Mutating a nanobody against a bacterial cytoplasmic protein

The target, a bacterial cytoplasmic protein or possibly one domain of it: MEDLVPDPRYLLRLAKTTMPYGKYLGTLLVDLPEPYLVWMRQKGFPAGELGAMLQCIYEVKVNGLEYLFDPLRRR

The starting nanobody, numbered sequentially along its chain: EVQLLESGGGLVQAGDSLRLSCAASGRTSSLGFSGWFRQAPGKEREFVAAISQSGIFTYYADSVKGRFTISRDNAKNTVYLQMNSLKPEDTAIYYCAAARNGTISAARDPNYYDYWGQGTQVTVSS

All structures and changes in binding described here were predicted by computation, not observed in experiments.

The first variant, G32A + S52A + F57V + G102D, ranked worse than the starting design. In the parent, S52 in CDR2 hydrogen-bonded to target E59, and F57 lay against target E59, V60 and L65. G32 in CDR1 only grazed the target, while the backbone of G102 in CDR3 hydrogen-bonded to target N63. The variant could not be placed reliably on the target, so its contacts were unknown. Alanine lacks serine's hydroxyl and valine covers less surface than phenylalanine, which made both plausible liabilities, but no single mutation could be blamed. The starting design remained the parent.

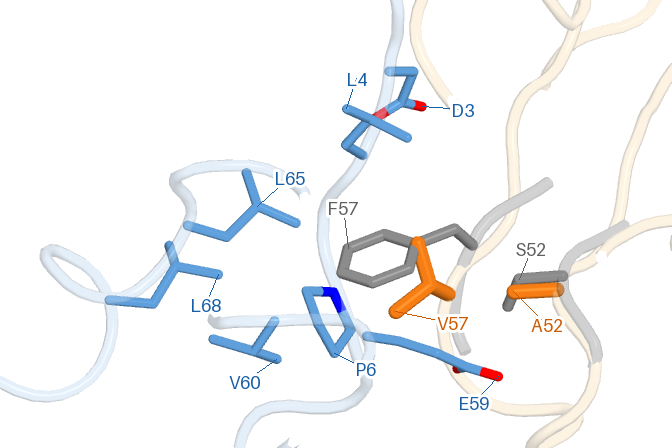
F57V and S52A near target E59, V60 and L65, with old side chains in gray, new ones in orange and target residues in blue. Throughout, dashed lines are the polar contacts of just the one model drawn; a bond that most other predictions lack is treated as absent in the text.

S30Q + G32Q + S54H + I104H was predicted to be very damaging and was discarded. The parent's S54 sat against target Q55 and C56 and hydrogen-bonded to target E59 through both backbone and side chain. Its I104 rested on target N63, and the backbone of S30 bonded to target R41. Again, no dependable model of the complex emerged. Crowding by histidine at the closely surrounded position 54 was one possible cause among several.

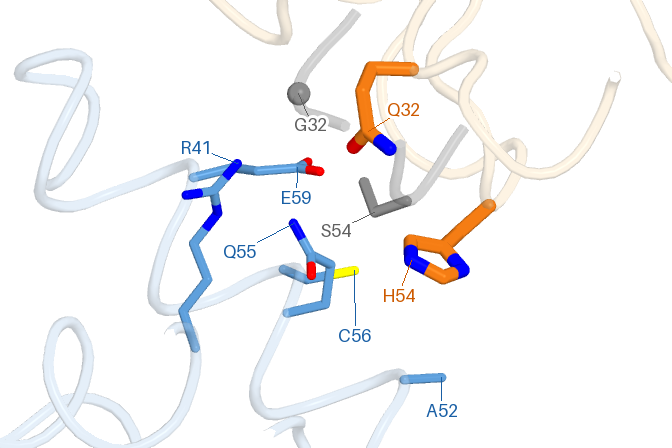
S54H and G32Q with target R41, Q55, C56 and E59.

F33I + G102P was expected to enhance affinity and became the new parent. Proline at 102 preserved glycine's backbone hydrogen bond to target N63 and added a nonpolar ring that settled against Y58 and V62 on a target helix. Proline also restricts the backbone, which can lower the cost of ordering a loop on binding. Position 33 in CDR1 had no persistent target contact with either side chain. The contacts thus pointed to G102P, although the two mutations were not tested apart.

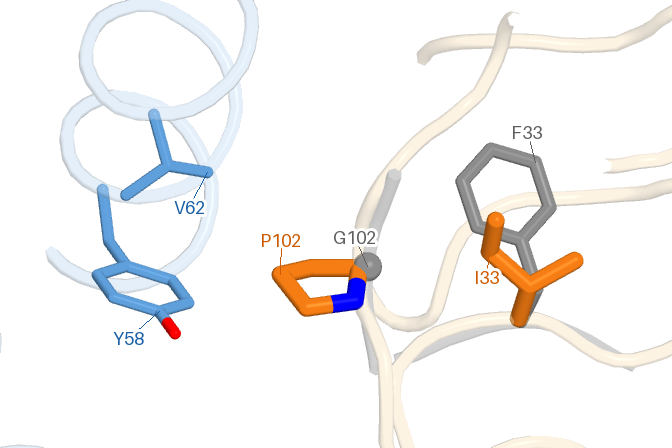
G102P and F33I, shown with target Y58 and V62.

The variant F57Q + R100K ranked worse and was not kept. In this parent, the ring of F57 lay among target L4, P6, E59, V60, L65 and L68, a largely hydrophobic patch that polar glutamine would be expected to suit poorly. R100 in CDR3 bonded to target R41 through its backbone, which lysine could in principle also do. Loss of the aromatic ring seemed the likelier cause, but the variant's position on the target was too uncertain to confirm it.

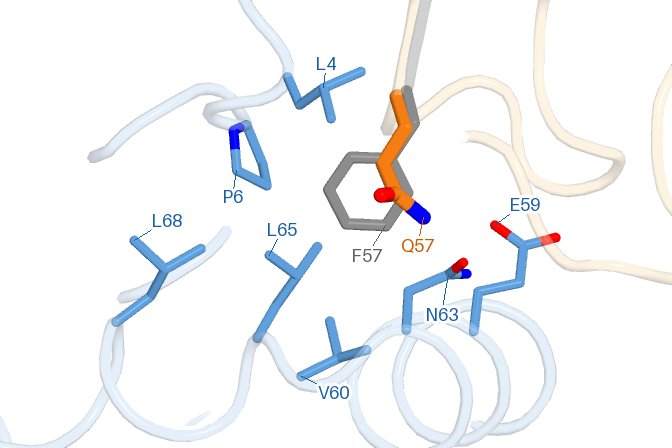
F57Q among target L4, P6, E59, V60, L65 and L68.

I56Y + I104L was predicted to be advantageous, and both mutations were carried forward. I56 in CDR2 had contacted target P6, Y10 and C56. Tyrosine kept these partners, reached target L11 and hydrogen-bonded to the backbone of target D7, although the neighboring F57 lost touch with target P6. Leucine at 104 retained isoleucine's packing and backbone bond with target N63, but not its contact with target M1. Tyrosine's longer reach offered a reasonable, if unproven, explanation for the gain.

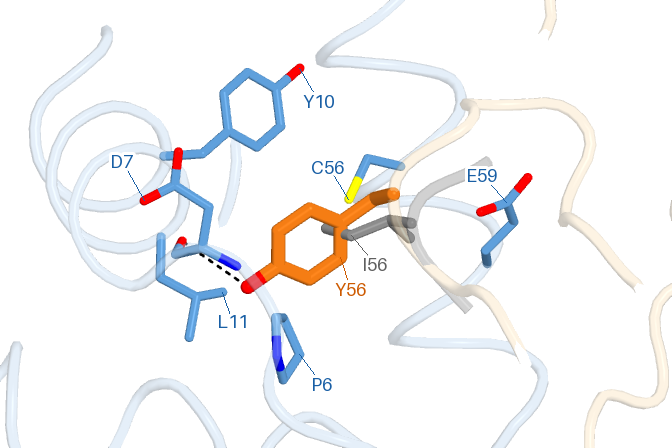
I56Y with target P6, D7, Y10, L11 and C56.

With L31I + Q53R + Y56V + N101R, the design ranked better again, and this variant became the parent. Valine at 56 gave up tyrosine's contacts with target D7 and L11 but still met target P6, Y10 and C56, and the binder's F57 regained target P6. Tyrosine's extra contacts were therefore not essential. Arginine at 53, like glutamine before it, lay along target Q55 and made a backbone hydrogen bond to target E59. Position 31 stayed at the fringe of target R41, and position 101 made no lasting contact before or after. The contacts did not clearly explain the improvement.

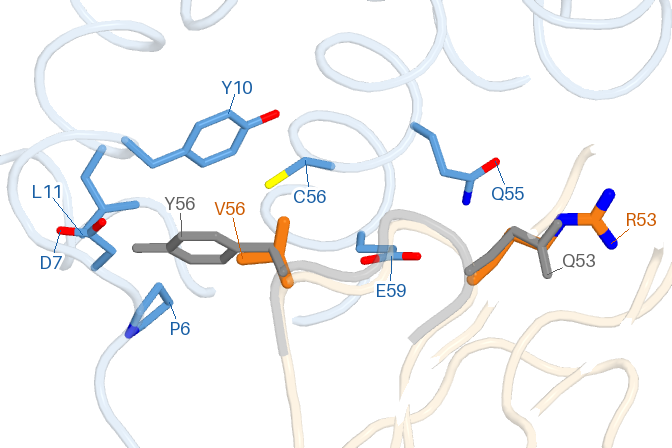
Y56V and Q53R with target P6, D7, Y10, L11, Q55, C56 and E59.

D109R was predicted to be tolerated, with no real change in affinity. Neither aspartate nor arginine at this CDR3 position engaged the target consistently, which probably explained why even a charge reversal mattered so little. The parent was retained.

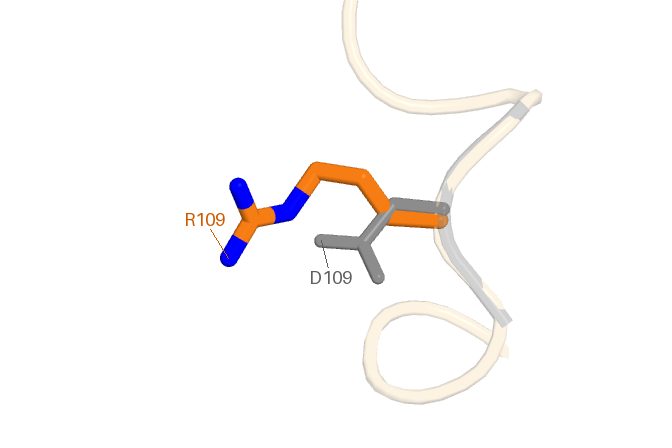
D109R, with no target residue close enough to be drawn.

S29D ranked about level with the parent and was not adopted. Serine at this CDR1 position only brushed target R41, and aspartate did the same. An acid near an arginine can look attractive, but no salt bridge formed here.

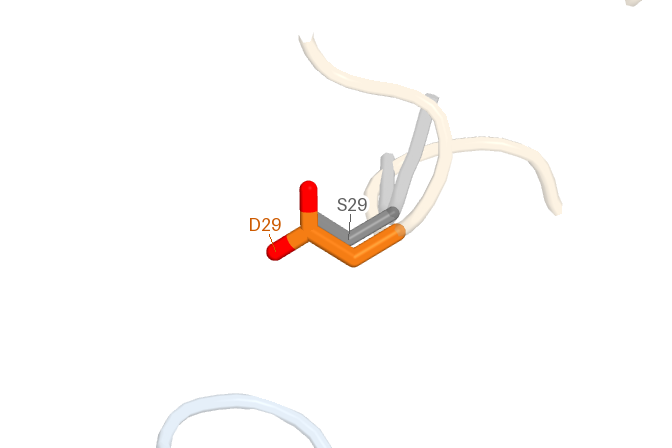
S29D, with no target residue near enough to show.

G32D was expected to enhance affinity and was carried forward. Glycine had made only glancing contact with target R41 and E59, whereas aspartate formed a salt bridge with target R41 and a hydrogen bond to target Q55. Nearby, the backbone bond to R41 passed from the binder's S30 to its S29. The gain came even though the binder's R53 now lay close to the like charge of R41 and the binder's Y59 lost contact with target D3. As a lone mutation, G32D could take the credit, and the contrast with S29D suggested that a complementary charge helps only when placed to reach its partner.

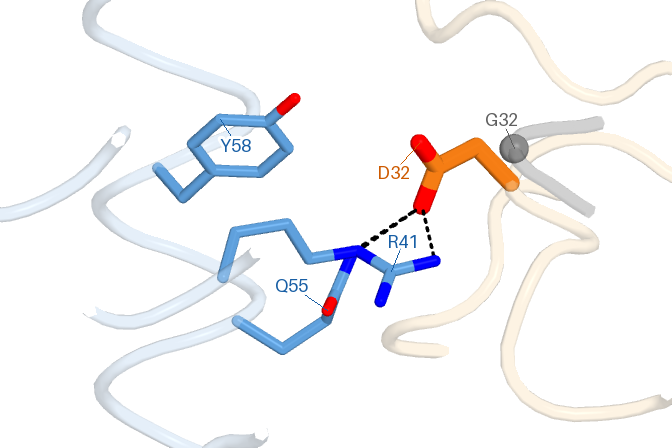
G32D with target R41, Q55 and Y58.

For T103K + P110L, both in CDR3, predicted affinity was essentially unchanged. Lysine at 103 skimmed target N63 just as threonine had, and position 110 had no stable contact as proline or leucine. The binder's Y59 picked up a contact with target M1, without evident benefit. The parent stayed as it was.

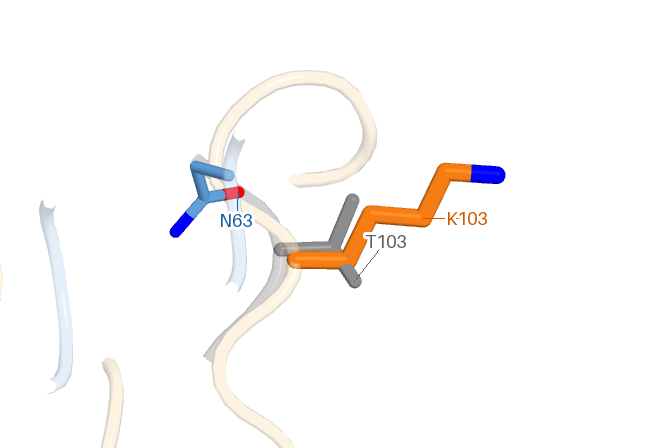
T103K beside target N63.

L104E + R108T was expected to reduce affinity sharply and was dropped. Glutamate at 104 kept the backbone hydrogen bond to target N63 but lost leucine's packing against that residue. R108 in CDR3 had lightly touched target M1 and E2, and threonine made no regular contact. Together the mutations also made the loop more negative near the target's acidic N-terminal stretch. Lost packing and less favorable charge could both have contributed.

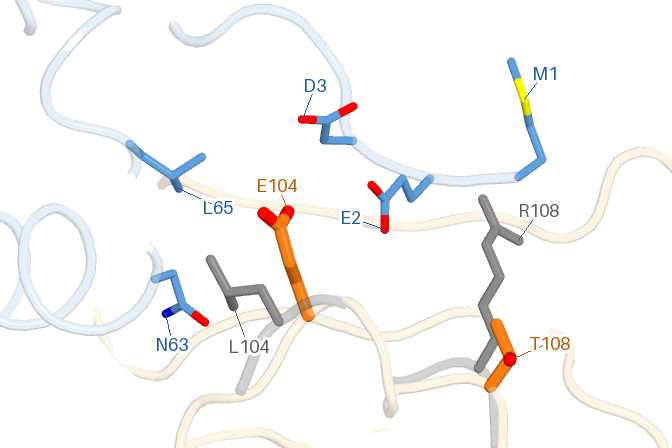
L104E and R108T with target M1, E2, D3, N63 and L65.

D109R, tried on the parent that now carried D32, ranked about the same as that parent. Position 109 still had no sustained contact with the target. The binder's R108 gained a salt bridge with target D3, which the binder's Y59 also touched, yet the ranking did not benefit. A new contact in a model need not mean a better design, and the mutation was left out.

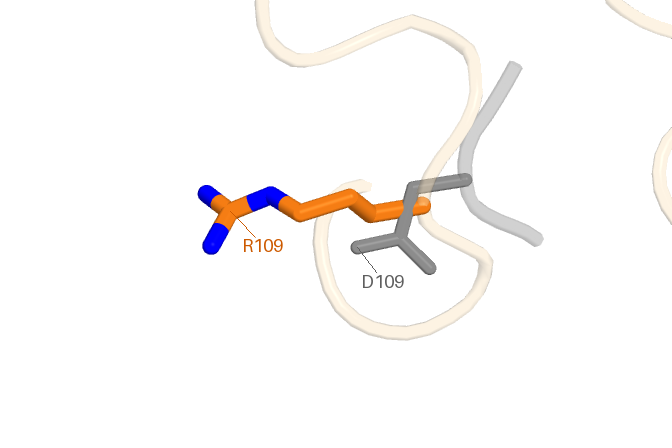
D109R, with no target residue within drawing distance.

R53L + S54Y ranked far worse, so the parent was kept. Leucine at 53 replaced the like-charge pairing with target R41 by packing against it, but left target Q55. Tyrosine at 54 spread across target F45, Q55, Y58 and E59, while losing serine's contact with target C56 and its side-chain hydrogen bond to E59. Both backbone bonds to E59 survived. The binder's V56 gained packing and a backbone bond with E59 but lost target Y10, and in CDR1 the bonds from S29 to target R41 and from D32 to target Q55 disappeared. The large ring appeared to have disturbed the fit of both loops, though R53L may have shared the blame.

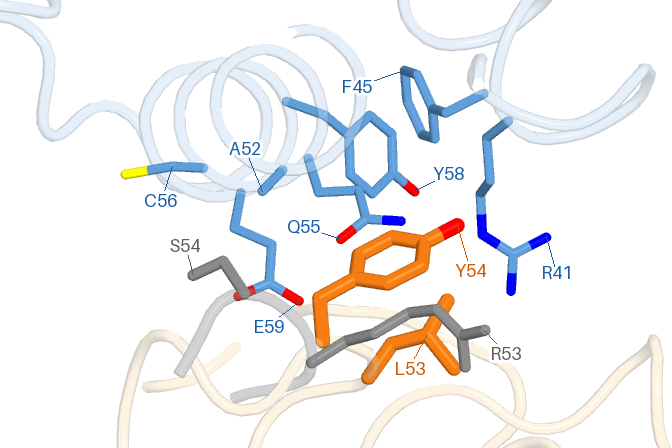
S54Y and R53L with target R41, F45, Q55, C56, Y58 and E59.

S54R alone was predicted to be severely damaging and was rejected. Arginine might have seemed a natural partner for target E59, but the variant yielded no trustworthy bound structure. Serine had fitted against target Q55 and C56 while hydrogen-bonding to E59. Every variant with a larger residue here, whether histidine, tyrosine or arginine, fared much worse than its parent, suggesting a tight site suited to a small hydroxyl side chain.

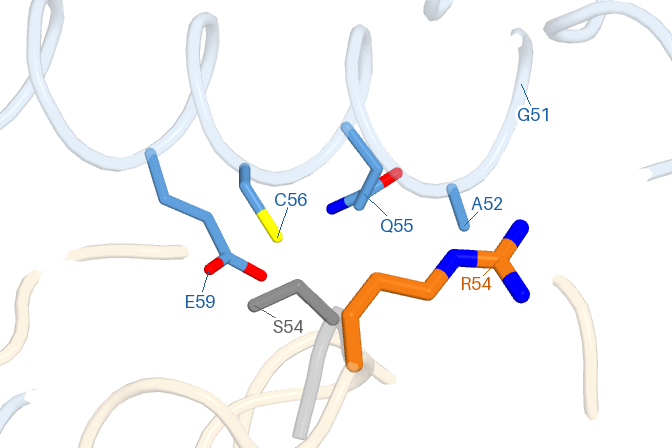
S54R with target G51, A52, Q55, C56 and E59.

R53G + R108T was expected to reduce affinity and was not carried forward. Glycine at 53 kept the backbone bond to target E59 and removed the like charge near target R41, but had no side chain to lay against target Q55. The binder's D32 also lost its bond to Q55, and backbone bonding to R41 shifted from the binder's S29 to its S30 and R100. T108 again lacked arginine's light contact with target M1 and E2. Both variants that replaced R53 lost the same contacts with Q55, hinting that these outweighed any repulsion, but R108T could also have been costly.

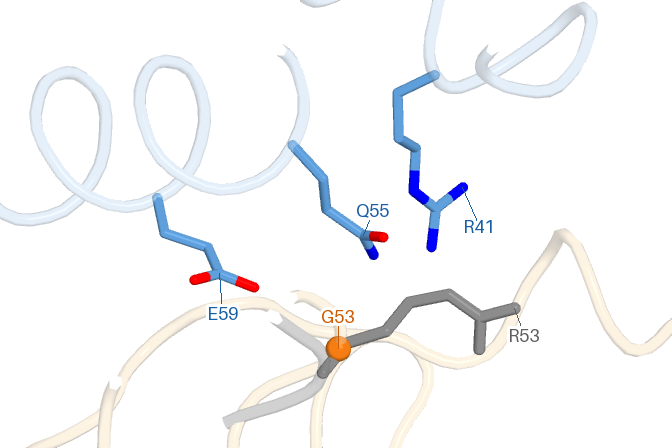
R53G with target R41, Q55 and E59.

On its own, T103K was predicted to be neutral, and the parent was unchanged. Lysine, like threonine, stayed at the margin of target N63, and the binder's Y59 again gained a contact with target M1. This matched the result with P110L present, suggesting that neither mutation had much effect.

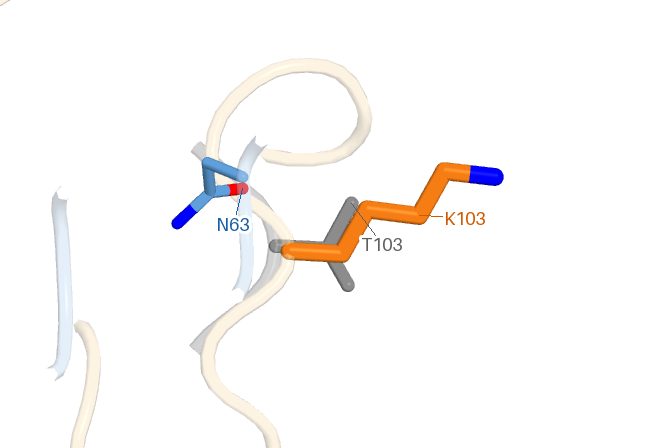
T103K next to target N63.

The best design overall was the one completed by G32D, and it ranked far better than the start, with a confidently modelled interface. It carried L31I + G32D + F33I + Q53R + I56V + N101R + G102P + I104L.

Its sequence: EVQLLESGGGLVQAGDSLRLSCAASGRTSSIDISGWFRQAPGKEREFVAAISRSGVFTYYADSVKGRFTISRDNAKNTVYLQMNSLKPEDTAIYYCAAARRPTLSAARDPNYYDYWGQGTQVTVSS

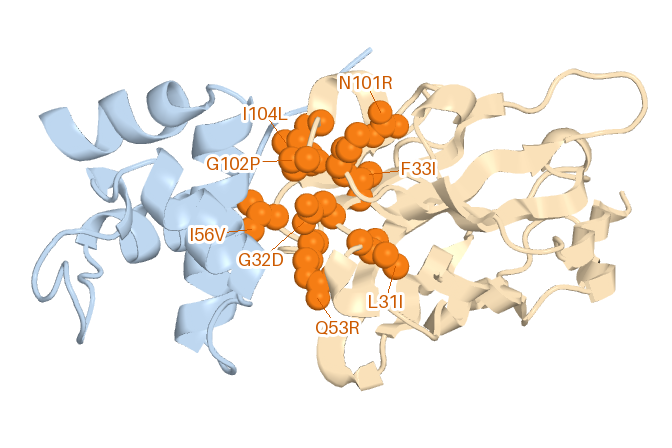
The final complex, with the target in pale blue, the binder in pale orange and side chains that differ from the start as orange spheres.

For this target, the predictions favored a CDR2 fitted closely around target E59, with serines at binder positions 52 and 54 providing hydrogen bonds and a long side chain at 53 lying along target Q55. They favored a hydrophobic residue at 56 against target P6, Y10 and C56, where valine sufficed, and phenylalanine at 57 on the patch around target V60, L65 and L68. In CDR1, the clearest gain came from aspartate at 32, placed to meet target R41 and Q55. In CDR3, the preferred designs had proline at 102 against target Y58 and V62 and an aliphatic residue at 104, with both backbones bonded to target N63.

Above all, the predictions argued against a bulky residue at binder position 54. With less certainty, because these mutations came in combinations, they disfavored a smaller or polar residue at 57, a polar or acidic one at 104, and replacing the arginines at 53 and 108. Adding or reversing charges at the peripheral positions 29, 103 and 109 brought no predicted benefit.